Designing a minibinder against a plasmid stabilization system protein

How does a small protein cover a greasy surface that has acidic side chains scattered around it? Burying aromatic rings is generally favorable, but taking water away from a carboxylate is costly unless a polar partner replaces it. That was the problem posed by the helices and neighboring strand of our target, a plasmid stabilization system protein from Pasteurellaceae. None of these binders was made or assayed; their structures and binding effects were all computed.

The target sequence, possibly one domain of the protein, was: MVPEMPPKKYVVSPQAHTNLENIFLNVAFYTCSYQSSEKLFDELFGTFELLALFPTMGIKGNLNGTREFYKRGYRIVYEVQDEYVIILAVLHCKQNIHKE

The starting minibinder, 93 residues long, was: MSEKEKIEKLIFKPNDSPEFKKMIDDLIKNTKDETLKKKLKDLKKATSELDFLKKKLDILRYIEENDEEYDQRLKFRIRILERLYKQEEEANQ

Predicted starting complex, target first:
Amino acid sequence: MVPEMPPKKYVVSPQAHTNLENIFLNVAFYTCSYQSSEKLFDELFGTFELLALFPTMGIKGNLNGTREFYKRGYRIVYEVQDEYVIILAVLHCKQNIHKE
Amino acid sequence: MSEKEKIEKLIFKPNDSPEFKKMIDDLIKNTKDETLKKKLKDLKKATSELDFLKKKLDILRYIEENDEEYDQRLKFRIRILERLYKQEEEANQ
Repeated sequence: MVPEMPPKKYVVSPQAHTNLENIFLNVAFYTCSYQSSEKLFDELFGTFELLALFPTMGIKGNLNGTREFYKRGYRIVYEVQDEYVIILAVLHCKQNIHKE
Repeated sequence: MSEKEKIEKLIFKPNDSPEFKKMIDDLIKNTKDETLKKKLKDLKKATSELDFLKKKLDILRYIEENDEEYDQRLKFRIRILERLYKQEEEANQ
């Protein structure tokens, strides 16, 4: 038995797909490890699944109607729709671990 | 762990690792899907990075065709492998 749509689902936009692909390949390039990129990918997609379950978990975004959630130095921009959470963008935030 | 999940974990392991070889052998022995078994045997015989990528894509696309659910993670893995295949193909020219 496969439930059709019992929980709220998420969709990844074309822009967010491009963001994620670039992140995956850049991390693999600098770490020389596809497994490092795969681990990060699993964490990000797990976060999307959480946002689908708890759509208000993020904070209000800069653009009207958007929300933002931060995970491991990435800013996930998303929008809550009636049937879906839409992942609009995934942007790398500059993190300085020596700042407060 | 499901057969699908095991295949998804296999895809990005280093092609020459003992873990990759063991996972393929275990999947071949345990699968009841004869089409998937053939594709796994083809992957096991791969000899170049381009050939590995082609066989991995063939397997993931087969799984996607037979999956009842809309699976964003699987779609992403396919897109990554497609980009890697193009990069490898261009590098071999």

In the starting model, the binder's fifth helix lay along the site, presenting hydrophobic Phe76, Ile80 and Leu84 among arginines at 73, 77, 79 and 83. A binder loop added Phe12. A script chose the edits and applied them to the best design so far, which we will call the baseline.

Trial 1 combined p.Glu8Gln and p.Arg79Tyr, and ranked far lower than the baseline. Binder Glu8, in the first helix, had only grazed target Glu38, whereas Arg79 had rested against target His17 and formed a salt bridge with Glu21. The variant could not be placed reliably on the target. Losing that charge pair was a plausible cause, though this trial could not separate the edits.

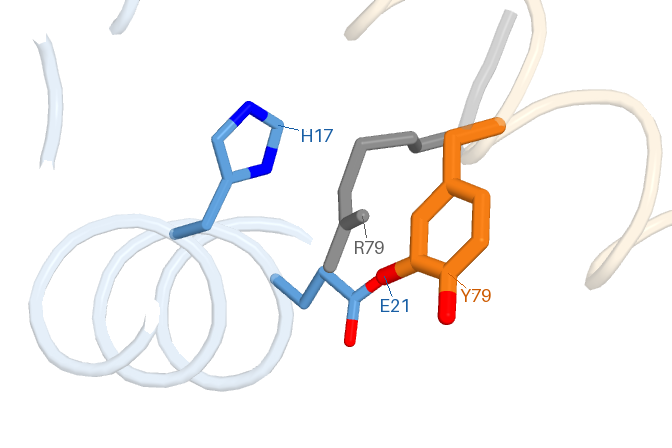
The p.Arg79Tyr edit beside target His17 and Glu21, with the old side chain gray, the new one orange and target residues blue. Throughout, dashed lines are the polar contacts of just the one model drawn; the description keeps to bonds found in a majority of the models.

Trial 2 made p.Arg79Tyr alone, which was predicted to impair binding severely. Again no dependable pose emerged, so the tyrosine was enough to do the damage. A neutral, rigid ring probably could not stand in for a flexible cation beside target Glu21.

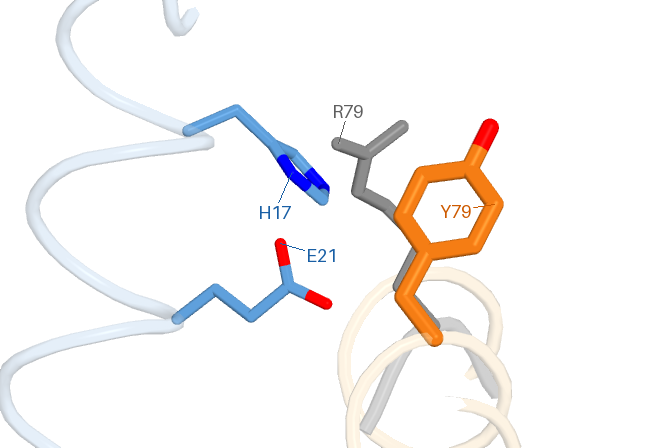
The p.Arg79Tyr edit with target His17 and Glu21.

In trial 3, p.Arg77Lys with p.Arg83Tyr was far inferior by the score. Binder Arg77 had bridged target Glu38 and Asp42 while lying against Phe41. Binder Arg83 had paired with target Glu21, hydrogen-bonded to Asn22 and touched Leu25. The new complex was too uncertain to read. Lysine keeps the charge but lacks arginine's broad hydrogen-bonding group, and tyrosine loses the charge altogether, so either might have contributed.

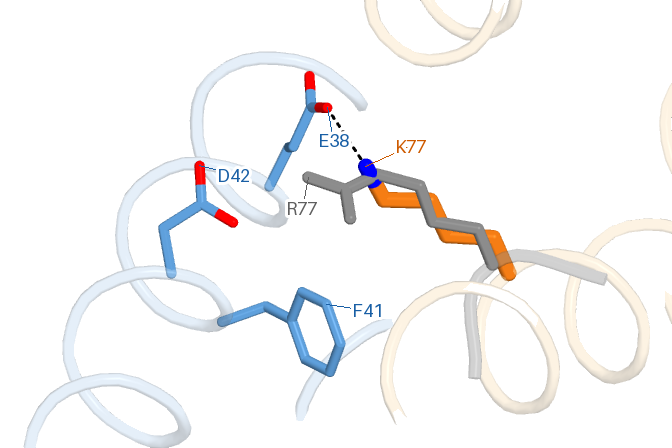
The p.Arg77Lys edit near target Glu38, Phe41 and Asp42.

Trial 4 introduced p.Gln72His and p.Lys75Glu in the fifth helix, and the design ranked higher. Binder Gln72 had lain against target Tyr10 and Val12. The histidine stayed against Tyr10, hydrogen-bonded to its backbone and reached target Phe45. Position 75 made no lasting target contact before or after. A polar ring seemed well suited to a strand edge flanked by aromatics, although its effect was not isolated. Both edits entered the baseline.

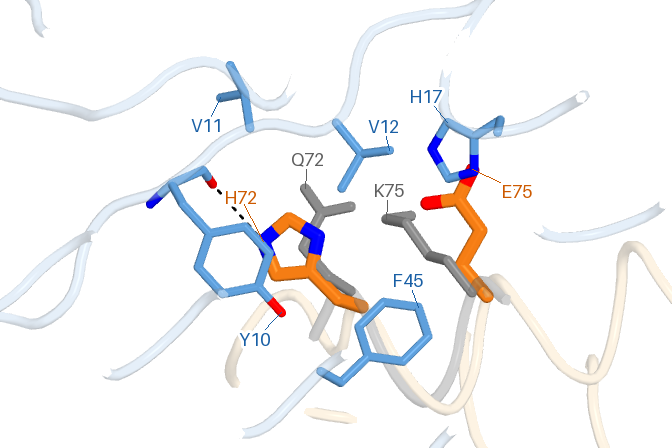
The p.Gln72His and p.Lys75Glu edits with target Tyr10, Val11, Val12, His17 and Phe45.

Trial 5 paired p.Arg73Met with p.Arg83Glu and ranked far below this new baseline. Binder Arg73 had formed salt bridges with target Asp42 and Glu49, and Arg83 with Glu21. No trustworthy arrangement was found for the variant. Methionine removed one positive charge and glutamate reversed another, presumably a poor match for so acidic a surface.

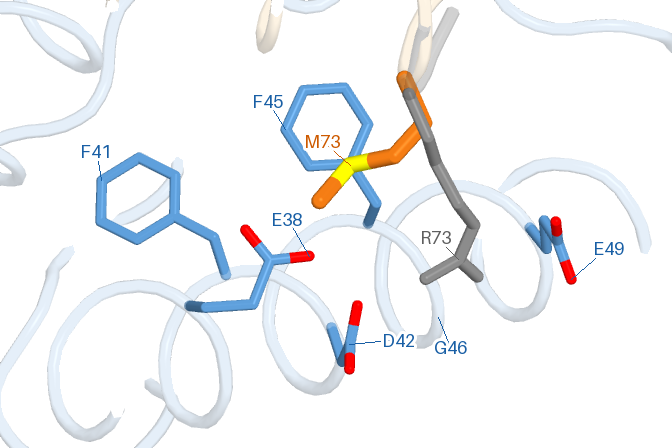
The p.Arg73Met edit among target residues including Asp42, Phe45 and Glu49.

The edits of trial 6, p.Arg79Gln and p.Ile80Val, were predicted to impair binding greatly. Binder Gln79 kept the arginine's hydrogen bond to target His17 but lost the salt bridge to Glu21. Binder Ile80 had touched target Glu21, Phe24 and Leu25, while the shorter valine reached only Phe24. Lost charge pairing and thinner packing could both have mattered.

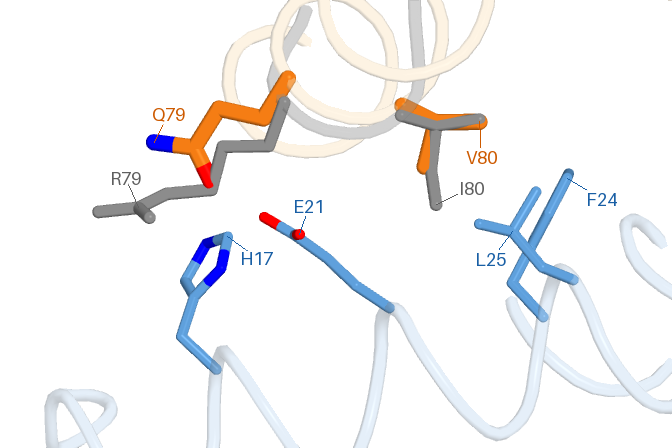
The p.Arg79Gln and p.Ile80Val edits facing target His17, Glu21, Phe24 and Leu25.

With p.Glu8Gln and p.Arg79Ile, trial 7 was inferior by the score. Binder position 8 still only brushed target Glu38. Isoleucine at 79 leaned against target Glu21, but gave up the salt bridge and the contacts with His17. A hydrocarbon chain could satisfy neither polar group, which likely contributed.

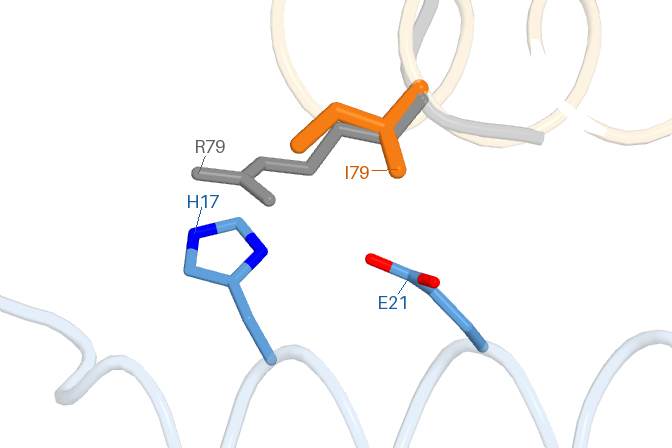
The p.Arg79Ile edit next to target His17 and Glu21.

Trial 8 brought p.Glu8Met together with p.Phe76Ala, and was predicted to improve binding. Binder Met8 remained at the fringe, near target Glu38. Binder Phe76 had contacted target Leu20, Glu21, Phe24, Phe41 and Phe45, and alanine retained only Phe45. Elsewhere, binder Glu69 gained a salt bridge to target Lys9. Binder His72 left target Phe45, met Val11, and moved its hydrogen bond from the backbone of Tyr10 to that of Val12. Binder Arg73 lost its salt bridge to target Asp42.

Why would giving up so much hydrophobic contact help? Perhaps removing the ring let the helix settle more comfortably against the target strand, but neither edit was tried alone. Both were carried forward.

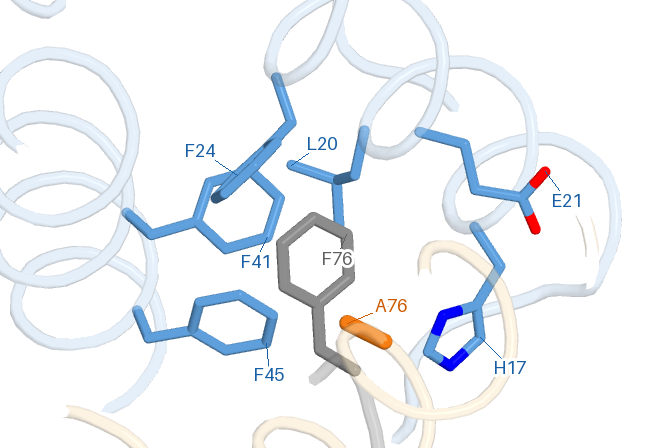
The p.Phe76Ala edit amid target His17, Leu20, Glu21, Phe24, Phe41 and Phe45.

Trial 9, p.Arg83Tyr by itself, ranked much lower. The tyrosine preserved contact with target Leu25 but lost the salt bridge to Glu21 and the hydrogen bond to Asn22. Binder Leu84 also shifted from target Leu25 to Tyr34, and binder Lys13 lost a hydrogen bond to target Gln35. Packing alone was apparently insufficient where arginine's charged tip had served two polar partners.

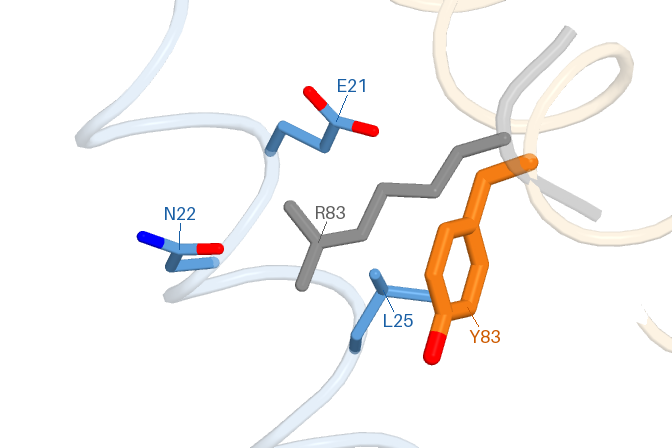
The p.Arg83Tyr edit with target Glu21, Asn22 and Leu25.

In trial 10, p.Glu69Gln and p.Leu84Trp gave a design far inferior by the score. Binder Glu69, in a loop, had paired with target Lys9, and binder Leu84 had sat against target Leu25. The variant's placement was unresolved, leaving the neutralized charge and crowding by the bulky indole as possible explanations.

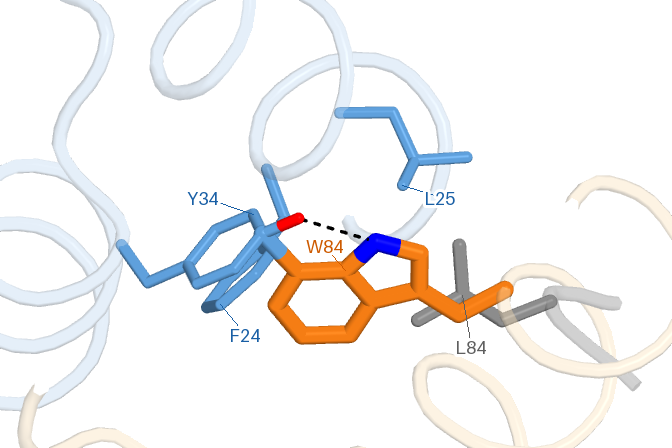
The p.Leu84Trp edit near target Phe24, Leu25 and Tyr34.

Trial 11 made p.Glu75Gln and ranked about level with the baseline, so glutamate stayed. By now binder position 75 lay against target His17, and glutamine did the same. The two side chains are similar in shape, and the charge seemed to matter little here.

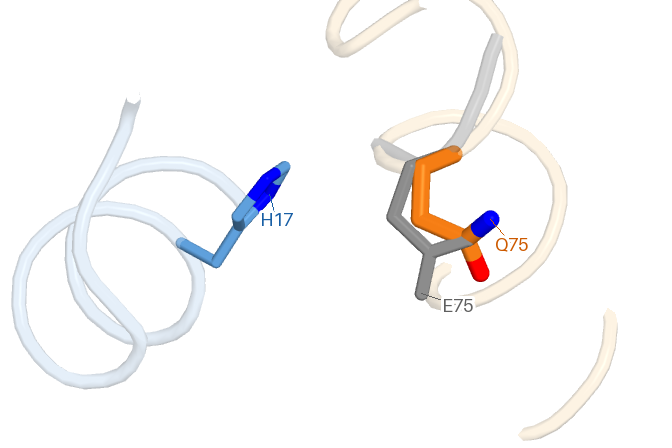
The p.Glu75Gln edit beside target His17.

For trial 12, p.Phe12Gly with p.Arg83Lys, the prediction was a large impairment of binding. Binder Phe12 had nestled against target Phe24, Tyr34 and Glu38, while Arg83 had engaged target Glu21, Asn22 and Leu25. The model settled on no reliable complex. Glycine removed the ring and may have loosened the loop, and lysine may not have reproduced arginine's hydrogen bonding.

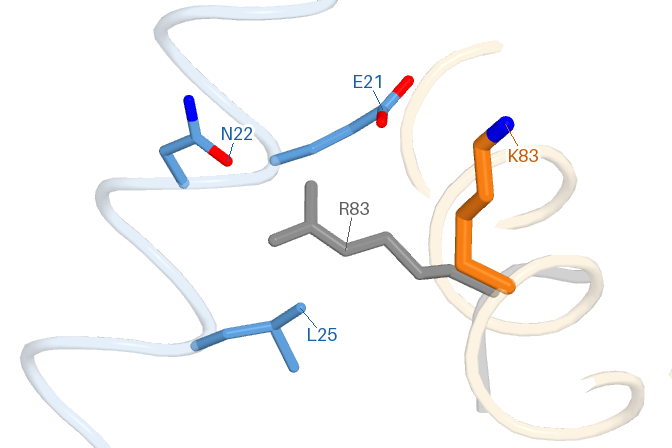
The p.Arg83Lys edit, laid onto the earlier design's pose, with target Glu21, Asn22 and Leu25.

Trial 13 applied only p.Phe12Val, and the design ranked far lower. The binder's valine lost target Phe24 and Tyr34 and scarcely reached Glu38. Target Asp42 exchanged binder Lys9 for Arg73 as its salt-bridge partner, binder Lys13 lost its hydrogen bond to target Gln35, and binder Leu84 picked up target Tyr34. A small branched side chain seemed unable to span this aromatic patch.

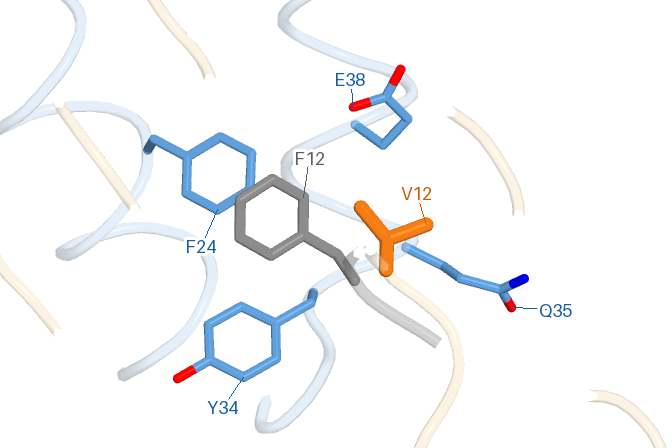
The p.Phe12Val edit facing target Phe24, Tyr34, Gln35 and Glu38.

Trial 14, p.Leu74Ile, was superior by the score and became the baseline. Neither side chain at this fifth-helix position made a persistent contact with the target, so the contacts did not explain the gain. A change in the binder's internal packing was one possibility.

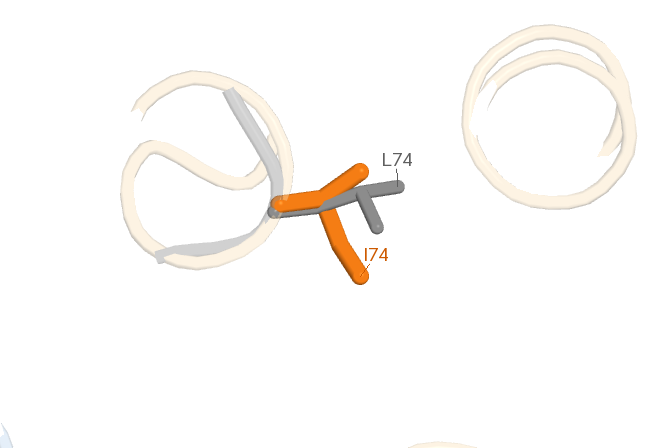
The p.Leu74Ile edit, with no target residue close enough to be drawn.

In trial 15, p.Phe12Tyr and p.Arg83Phe were predicted to impair binding sharply. In the baseline, binder Phe12 held its aromatic patch and made a backbone hydrogen bond to target Gln35. The variant yielded no convincing pose. Phenylalanine at 83 could offer nothing polar to target Glu21 or Asn22, echoing trial 9, but the added hydroxyl at 12 might also have been costly.

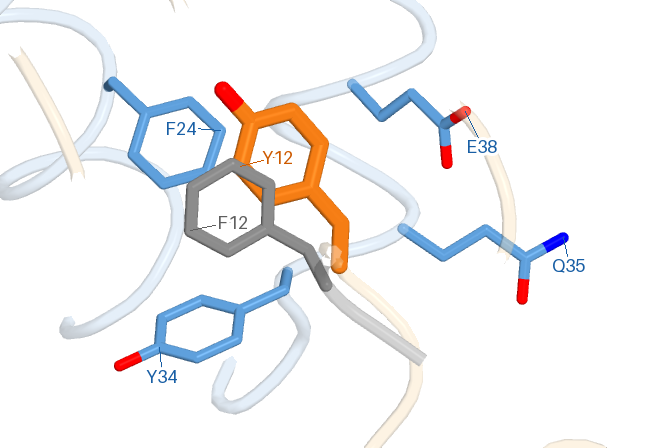
The p.Phe12Tyr edit with target Phe24, Tyr34, Gln35 and Glu38.

Trial 16 joined p.Lys9Arg to p.Phe12Tyr and ranked far lower. Yet binder Tyr12 kept all the phenylalanine's contacts, and Arg9, in the first helix, retained the salt bridge to target Asp42 while adding one to Glu38. The contacts did not account for the loss, and neither edit could be singled out.

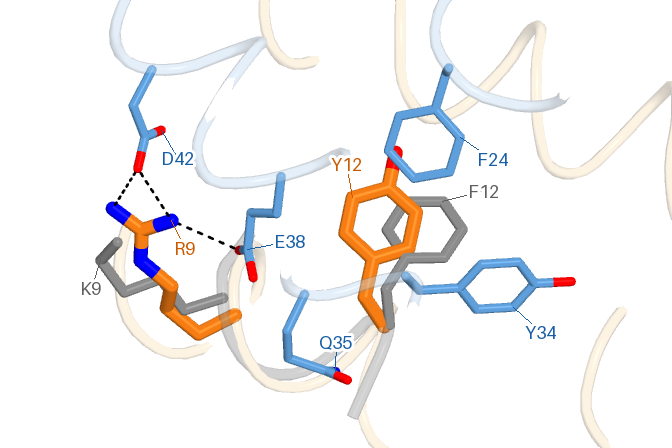
The p.Phe12Tyr and p.Lys9Arg edits with target Phe24, Tyr34, Gln35, Glu38 and Asp42.

The best design overall came from trial 14 and carried p.Glu8Met, p.Gln72His, p.Leu74Ile, p.Lys75Glu and p.Phe76Ala. It ranked far higher than the start, and its interface was predicted with confidence.

Its sequence was: MSEKEKIMKLIFKPNDSPEFKKMIDDLIKNTKDETLKKKLKDLKKATSELDFLKKKLDILRYIEENDEEYDHRIEARIRILERLYKQEEEANQ

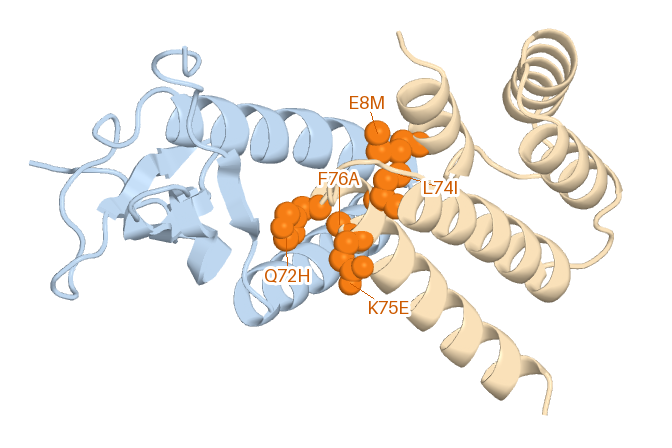
The whole final complex, with the target pale blue, the binder pale orange and side chains that differ from the start as orange spheres.

So what did this target want from a binder? In the hydrophobic region, the predictions favored binder Phe12 against target Phe24 and Tyr34, supported by Ile80 on target Phe24 and Phe41 and by Leu84 on target Leu25. Around it they favored arginines, most clearly binder Arg83 at target Glu21 and Asn22, and binder Arg79 beside target His17 and Glu21, although its salt bridge was absent from the final model. Binder Arg77, Lys9 and Glu69 supplied opposite charges for target Glu38, Asp42 and Lys9, respectively, though these positions, like 80 and 84, were edited only in pairs. The preferred designs also set binder His72 along the target strand and a small Ala76 against target Phe45, each introduced with a companion edit.

The predictions disfavored shrinking binder Phe12 and replacing the arginines that faced target Glu21; less certainly, they disfavored tyrosine at 12, valine at 80 and tryptophan at 84. Overall they favored a fitted hydrophobic center bordered by complementary charges, and extra contacts alone did not ensure a higher rank.